# Binder changes at the interface with a STAS/SEC14 domain-containing protein

The target is a STAS/SEC14 domain-containing protein with the sequence: MPATVVYDAPGEVSVRFDEDAAEILVTWTRFGDETVFKACLDVQADLVGSGRARIVIVDTADSTGVPSAKDLDHLTRFVFPRYREGGLEAILTVVPRSARTKMGAMRWVRSGSMWRFPMYEVASVEDARAVIAEKHARSSVS

The starting minibinder has the sequence: STEELIKKGEELKKKLNELIKEGIITPEEAWFLFFLIRMLDVKELDEESKKDIVEYVEKKIEEIKKSN

In silico complex, binder last:
């Protein structure tokens, strides 16, 4: 089944959910609307918290603006706990295009016990999917 | 300790804000790092995860400075 749009705020953000891949793709165009941020992330938290989604790819390659302090508080105090409760396998953030030239392409693979899922910084959606495919190949070894 | 990690987080925020003020990075380029630093204030997050965050942000700041 092709991915479906489960949230859309034109000019700001779209959320696509691929049920077969259990993958959320969030594509940000513009941050700054706190109502949109909360609604968008709550949809994702519900999909992950219910066990329907196991992968979140956050694409900010061409985004403008920044999340507010309230947005970040919602993410850390509500959304991430829901991701942990739902057994999220990984979250992968595609960084802004200009950040690659300034910060390098270092991936962060978290092993901490509290969230129980790795967080990656990747260069593209294609890279995010390659990371997931590689992760799945490694987990087949017992 | 947790107190040391929170103090380190304040130092990292200051460094990032200085880089933004100098025009070396933009707020859009740094927001994910600010988000990670904010996680240091989450009491439910274990100390190992907080240490990983500090190390990651430190490495990113070093990379930014090396590139400029």
């Amino acid at each position: 089944m092709p991915a479906t749009v489960v949230y859309d705020a034109p000019g700001e953000v779209s959320v696509r959910f691929d049920e077969d891949a259990a993958e959320i793709l969030v594509t940000w165009t513009r941050f700054g609307d706190e109502t949109v941020f909360k609604a968008c992330l709550d949809v994702q938290a519900d999909l992950v918290g219910s066990g329907r989604a196991r992968i979140v790819i956050v694409d900010t390659a061409d985004s403008t603006g920044v999340p507010s302090a309230k947005d970040l508080d919602h993410l850390t105090r509500f959304v991430f706990p829901r991701y942990r409760e739902g057994g999220l396998e990984a979250i992968l953030t595609v960084v802004p295009r200009s950040a690659r030239t300034k910060m390098g392409a270092m991936r962060w693979v978290r092993s901490g016990s509290m969230w129980r899922f790795p967080m990656y910084e990747v260069a593209s959606v294609e890279d995010a999917r390659a990371v997931i495919a590689e992760k799945h190949a490694r987990s087949s070894v017992s | 300790s947790t107190e040391e990690l929170i103090k380190k987080g304040e130092e990292l925020k200051k460094k990032l804000n200085e880089l933004i003020k100098e025009g070396i990075i933009t707020p859009e380029e740094a927001w994910f790092l600010f988000f990670l630093i904010r996680m240091l204030d989450v009491k439910e997050l274990d100390e190992e995860s907080k240490k990983d965050i500090v190390e990651y942000v430190e490495k990113k700041i070093e990379e930014i400075k090396k590139s400029n």

All structures and effects on binding described here are computed, not measured.

## The binder's connecting loop and helix 2

The first variant carries D46→S, in the binder loop between helices 2 and 3. D46 hydrogen-bonds to both the backbone and the side chain of target S113. The change is predicted to impair binding, so the starting design remains the incumbent, the best design so far and the basis of the next variant. No reliable pose emerges; the shorter, neutral serine may be unable to sustain those bonds.

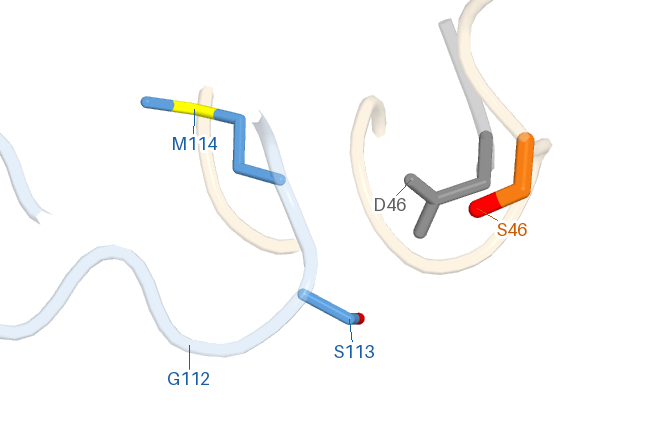
D46→S beside target G112, S113 and M114, with the old side chain gray, the new one orange and target residues blue. In every panel, a dashed line is a polar contact in that particular model; the discussion ignores those that don't recur across predictions.

E29→K alters a helix 2 glutamate that hydrogen-bonds to target S98, forms a salt bridge with target K102, and lies against both residues and A99. Predicted affinity falls sharply, and the change is discarded. The complex cannot be modelled with confidence, but replacing a negative charge with a positive one beside target K102 plausibly turns attraction into repulsion.

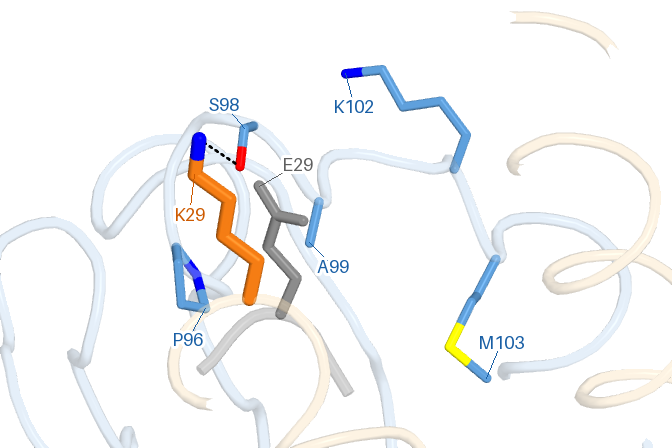
E29→K with target P96, S98, A99, K102 and M103.

E29→T puts a small, neutral, polar residue at the same site, in place of the partner of target S98 and K102. This is predicted to impair binding severely, and E29 stays. The binding geometry is uncertain. Since threonine brings no repelling charge, the result suggests that the glutamate's own charge or reach matters.

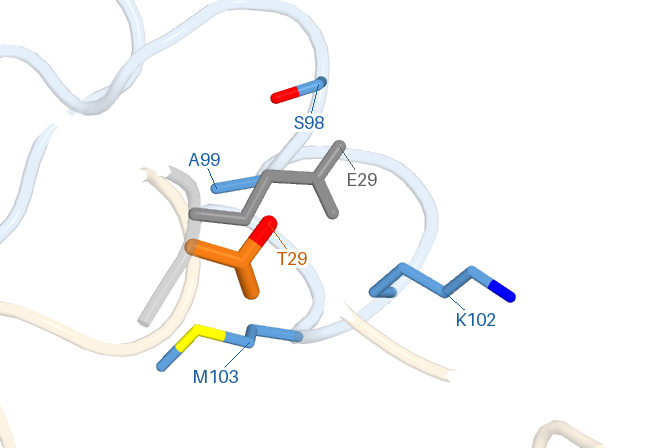
E29→T near target S98, A99, K102 and M103.

Further along helix 2, W31→Y replaces a tryptophan that rests on target V66 and P67. Computed affinity falls, leaving the incumbent in place. The tyrosine's contacts cannot be assigned reliably, though its smaller ring probably covers this nonpolar stretch of target loop less fully than the indole does.

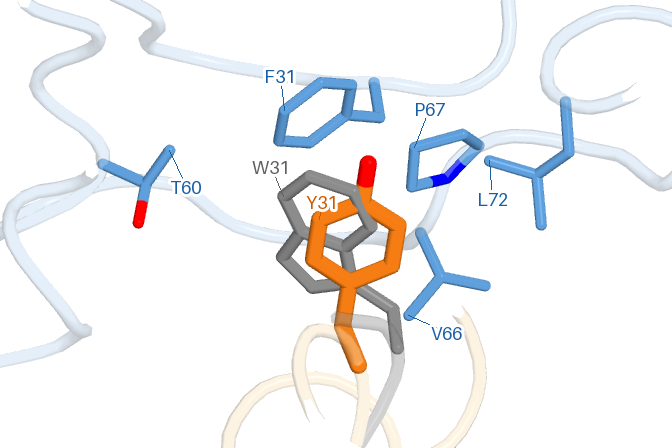
W31→Y among target F31, T60, V66, P67 and L72.

## Helix 3 and the middle of helix 2

S49→K lengthens a helix 3 residue that only grazes target G112, S113 and M114. The change is predicted to impair binding greatly and is dropped. There is no dependable pose, and the serine's faint contacts do not explain so large a loss. One possibility is that a long, positive side chain is poorly accommodated near target R110 and R116.

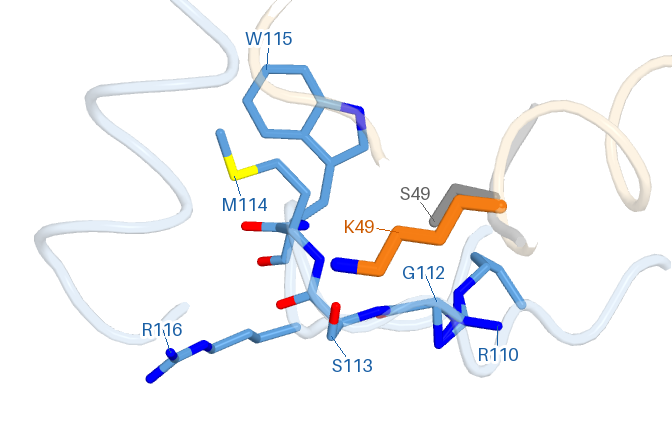
S49→K laid onto the earlier design's pose, with target R110 and G112 through R116.

In the middle of helix 2, F35→S removes a ring that sits against L72, L75, T76 and F80 on a helical face of the target. Predicted affinity falls steeply, and the incumbent stands. Although the variant cannot be placed confidently, a small polar serine would be expected to leave this largely hydrophobic patch unfilled.

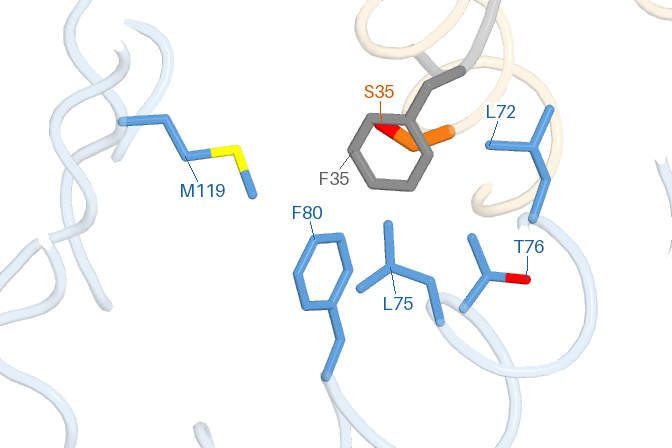
F35→S facing target L72, L75, T76, F80 and M119.

D52→N neutralizes a helix 3 aspartate that forms a salt bridge with target R110. The change is predicted to improve binding, and this variant becomes the incumbent. N52 merely brushes target V109 through G112. Elsewhere, binder F32 gains contact with target E121, while binder E63 leaves target M103 and binder S67 loses its hydrogen bond to the backbone of target K102. These contacts do not readily explain the gain, but the salt bridge appears dispensable.

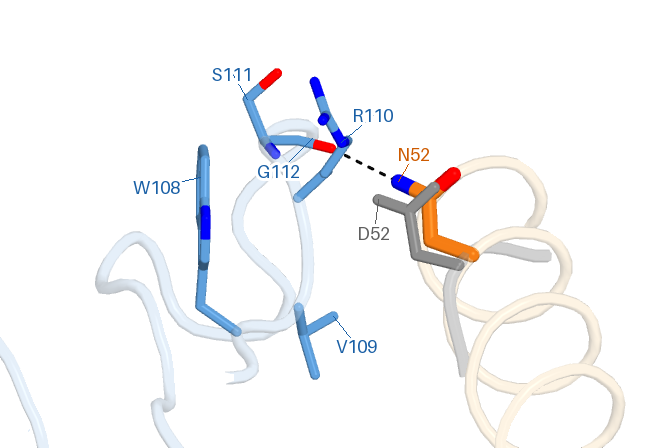
D52→N alongside target W108, V109, R110, S111 and G112.

With N52 carried forward, I64→M changes a residue near the end of helix 3 that leans on target M103. Predicted affinity is essentially unchanged, so I64 is retained. M64 touches the same target methionine, and binder S49 gains a hydrogen bond to the backbone of target S111. The flexible nonpolar chain seems an adequate substitute for isoleucine.

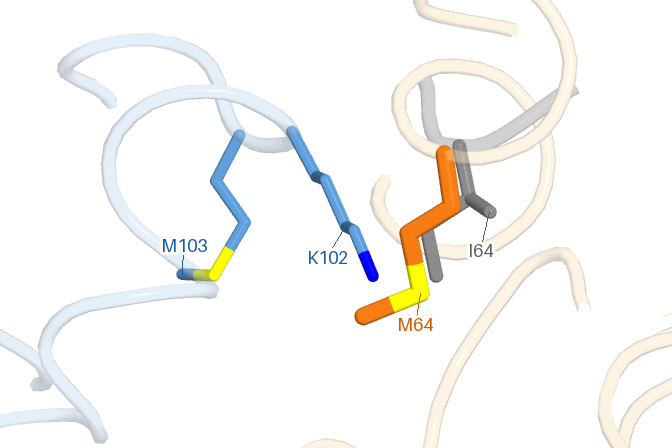
I64→M next to target K102 and M103.

## Helix 2 and the surface around target M103

E28→D shortens a glutamate early in helix 2 that lies along target T64 and G65 and hydrogen-bonds to the G65 backbone. Modelled affinity falls a long way, and the change is set aside. No trustworthy pose is available. Because the charge is preserved, the likely problem is reach: one methylene less may leave the carboxylate too far from the target backbone.

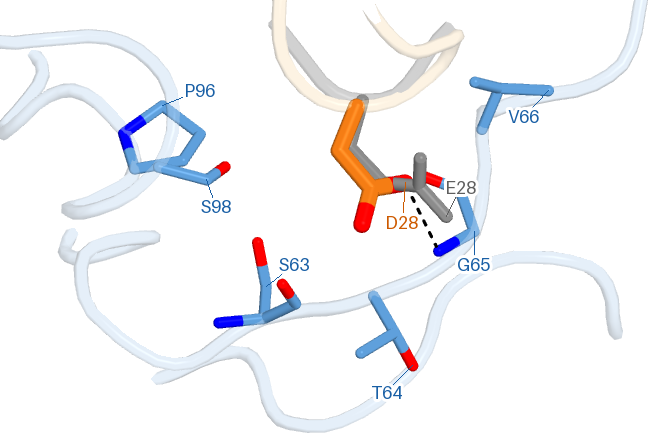
E28→D with target S63 through V66, P96 and S98.

E29→L introduces a hydrophobic residue where the binder's glutamate engages target S98, A99 and K102. It is predicted to impair binding strongly and is not kept. The arrangement of the complex is unresolved, but leucine can supply neither the hydrogen bond nor the salt bridge, which probably accounts for the loss.

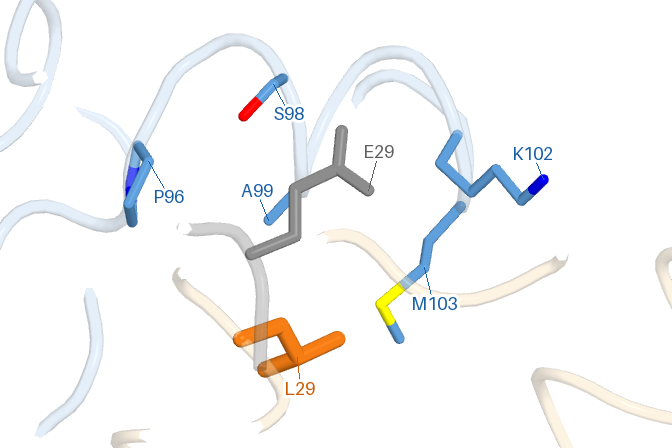
E29→L beside target P96, S98, A99, K102 and M103.

E29→M replaces the same partner of target S98 and K102 with an unbranched side chain of similar length. Predicted affinity again falls sharply, and the glutamate remains. M29 fits against target S98, A99, K102 and M103, but without the polar interactions. Together with the lysine, threonine and leucine variants, this suggests that filling the space is insufficient and that the site favors the carboxylate itself.

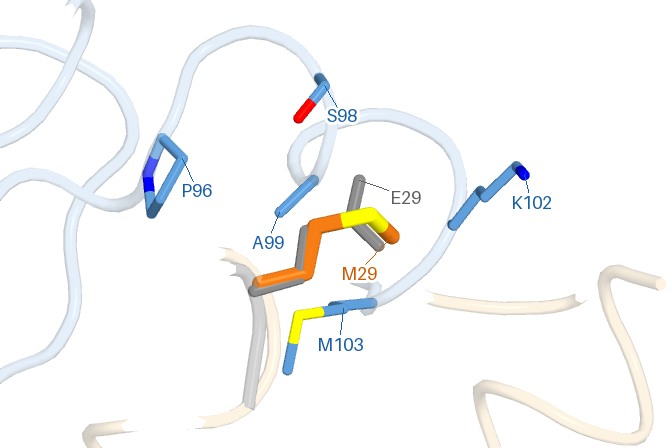
E29→M shown with target P96, S98, A99, K102 and M103.

F32→Y adds a hydroxyl to a helix 2 ring that, in the incumbent, contacts target E121. The change is predicted to impair binding and is discarded. Y32 lies against target T93 instead, while binder E63 and S67 recover their respective contacts with target M103 and the K102 backbone. The hydroxyl may be costly to bury without a hydrogen-bond partner, or may displace the ring.

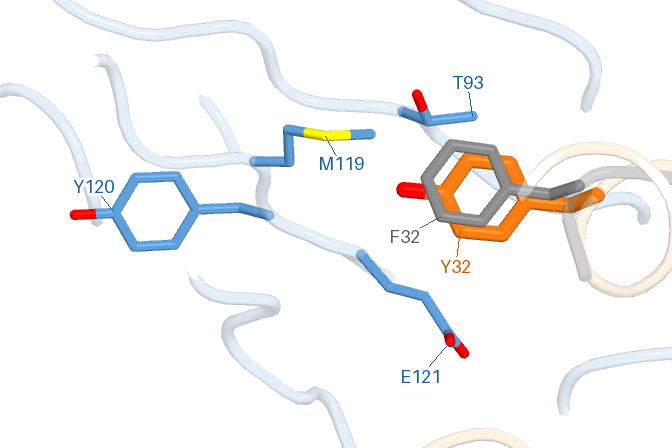
F32→Y against target T93, M119, Y120 and E121.

F35→D puts an acidic residue in place of the binder ring that covers target L72, L75, T76 and F80. Computed affinity falls heavily, so the incumbent is unchanged. The model offers no firm placement. As with serine, nonpolar contact is presumably lost, and burying a charge would add the cost of stripping away its water.

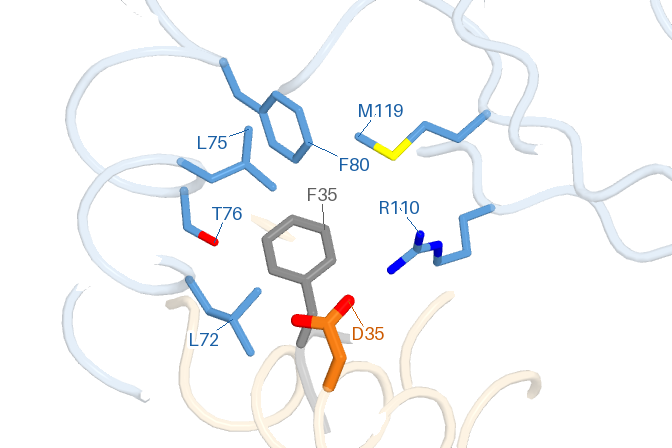
F35→D with target L72, L75, T76, F80, R110 and M119.

Back on helix 3, I64→L moves the branch point of the side chain touching target M103. Predicted affinity falls, and isoleucine stays. L64 reaches both K102 and M103 of the target, so lost contact is not the explanation. Given that methionine is tolerated, leucine's particular shape may fit this surface less well.

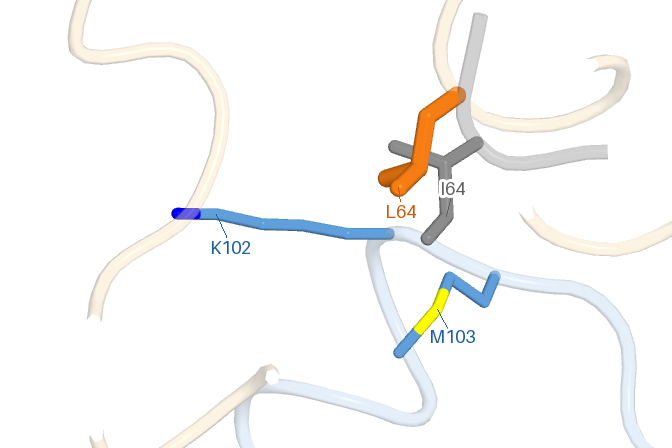
I64→L beside target K102 and M103.

M39→L changes a residue late in helix 2 that nestles among target F80, W115 and M119. This is predicted to impair binding and is not carried forward. L39 keeps target W115 and M119 but loses F80. Binder F32 and F35 also part from target E121 and T76, respectively, while binder L33 and E63 meet target M103. The shorter, branched leucine may be unable to span the patch as methionine does.

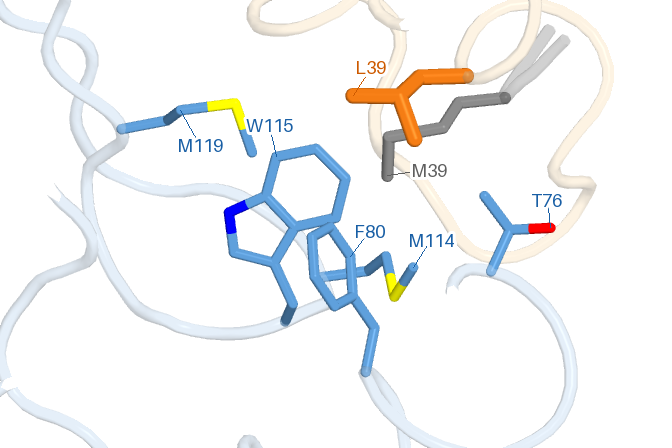
M39→L among target T76, F80, M114, W115 and M119.

## The connecting loop and its flanking helices

E44→W places a large aromatic residue in the binder loop, where the incumbent's glutamate has no consistent contact with the target. Predicted affinity rises, and the variant, carrying D52→N/E44→W, becomes the incumbent. W44 lies against target F80, P81 and R84 and hydrogen-bonds to the backbone of target T76, while its own backbone bonds to R84. Binder M39 also gains contact with target T76, and binder S49 with target W115. The indole probably helps by extending the hydrophobic interface while offering a hydrogen-bond donor.

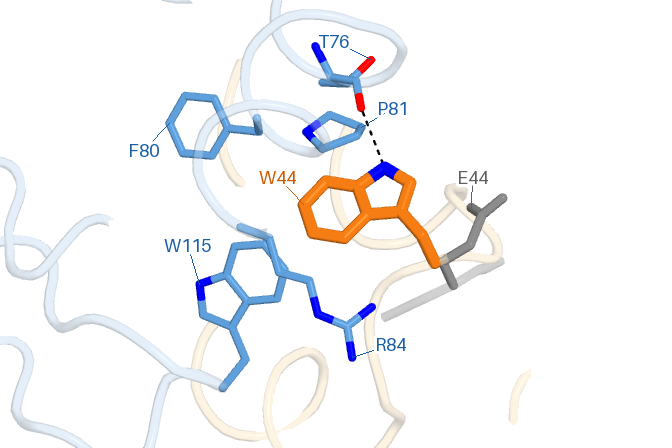
E44→W with target T76, F80, P81, R84 and W115.

Y56→L replaces a helix 3 tyrosine that both touches and hydrogen-bonds to target E121. The change is predicted to impair binding, and Y56 is retained. L56 meets target W108 instead, and binder S49 gains target M114. Binder E28 trades its contacts with target T64 and G65 for V66, and binder E29 loses its hydrogen bond to target S98. Such distant effects suggest that the tyrosine helps to position the whole binder.

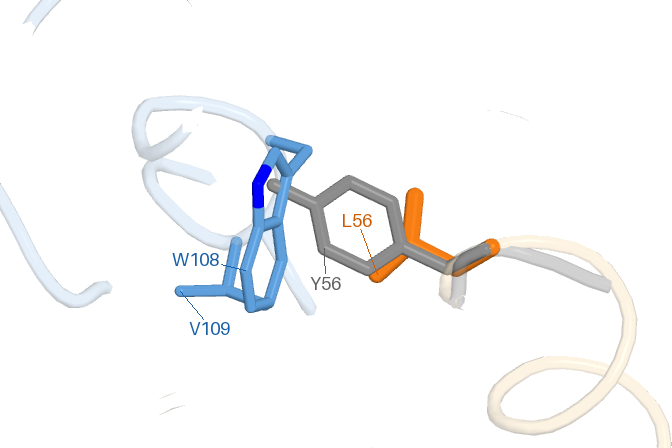
Y56→L near target W108 and V109, with the old binder laid onto the new pose.

P27→W enlarges a residue at the start of helix 2 that makes only glancing contact with target V66. Modelled affinity falls sharply, and the change is dropped. W27 settles against target V66, as does binder E28, which loses its packing against target T64. These modest shifts do not fully explain the result. Proline may help to start the helix, or the bulky indole may disturb its sensitive neighbor E28.

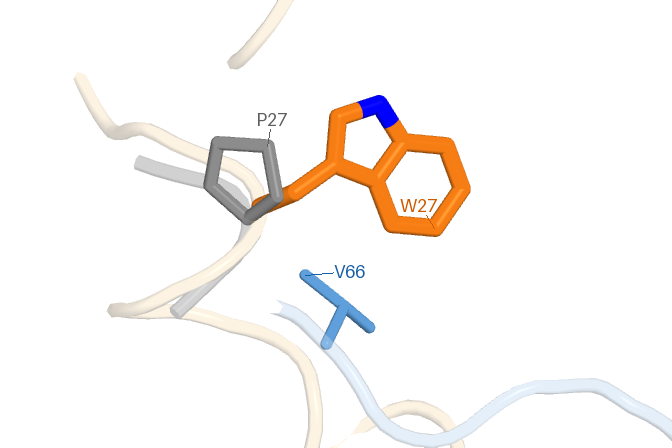
P27→W next to target V66.

F35→L substitutes a smaller aliphatic side chain for the binder ring lying on target L72, L75, T76 and F80. It is predicted to improve binding and joins the incumbent. L35 retains target L72, L75 and F80 and exchanges T76 for M119. Binder F32 gains target T93, binder R38 shifts from target L72 to T76, and binder W31 loses target L72. Taken with the serine and aspartate variants, this implies that the site needs hydrophobic bulk but not a ring, and leucine may let the helix seat more comfortably.

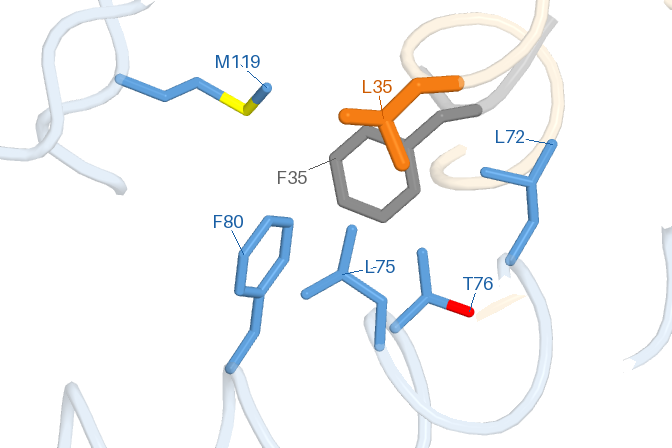
F35→L facing target L72, L75, T76, F80 and M119.

## The interface as a whole

The best design overall carries F35→L/E44→W/D52→N. Its predicted binding is far better than that of the starting design, and its interface is modelled with confidence.

Final sequence: STEELIKKGEELKKKLNELIKEGIITPEEAWFLFLLIRMLDVKWLDEESKKNIVEYVEKKIEEIKKSN

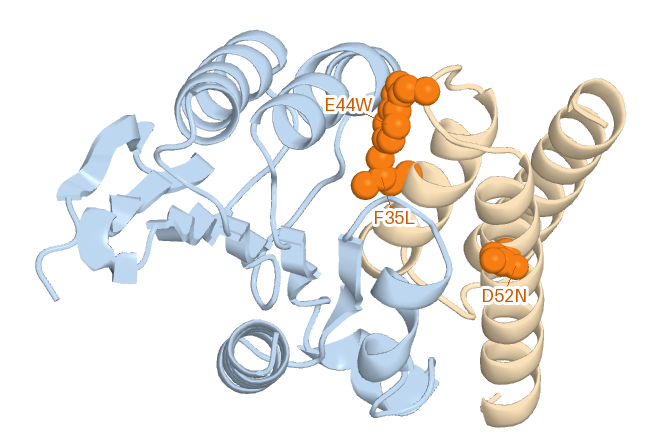
The whole final complex, with the target pale blue, the binder pale orange and the side chains that differ from the start as orange spheres.

The predictions favor a binder whose helix 2 presents a well-fitted hydrophobic face. Leucine at position 35 suits the patch formed by target L72, L75, F80 and M119, and methionine at 39 reaches target T76, F80 and M119. Tryptophan at 31 covers target V66 and P67, while phenylalanine at 32 lies on the target strands at T93, M119 and E121. A tryptophan at loop position 44 extends this surface to target P81 and R84.

The favored polar anchors are glutamates at binder positions 28 and 29, the first reaching the backbone of target G65 and the second pairing with target S98 and K102. On helix 3, tyrosine at 56 hydrogen-bonds to target E121, and either isoleucine or methionine at 64 serves against target M103. Neutral asparagine is preferred to aspartate at 52, and in the final model it hydrogen-bonds to the backbone of target M114.

The changes most disfavored by the predictions are removing the binder's carboxylate at 29, shortening the one at 28, placing a small polar or acidic residue at 35, and introducing tryptophan at 27 or lysine at 49, even though those two positions had little contact with the target when changed. Smaller but clear predicted penalties follow serine in place of aspartate at 46, tyrosine at 31 or 32, and leucine at 39, 56 or 64. Against this target, predicted affinity appears to depend on the length and shape of each side chain as well as on its chemical class.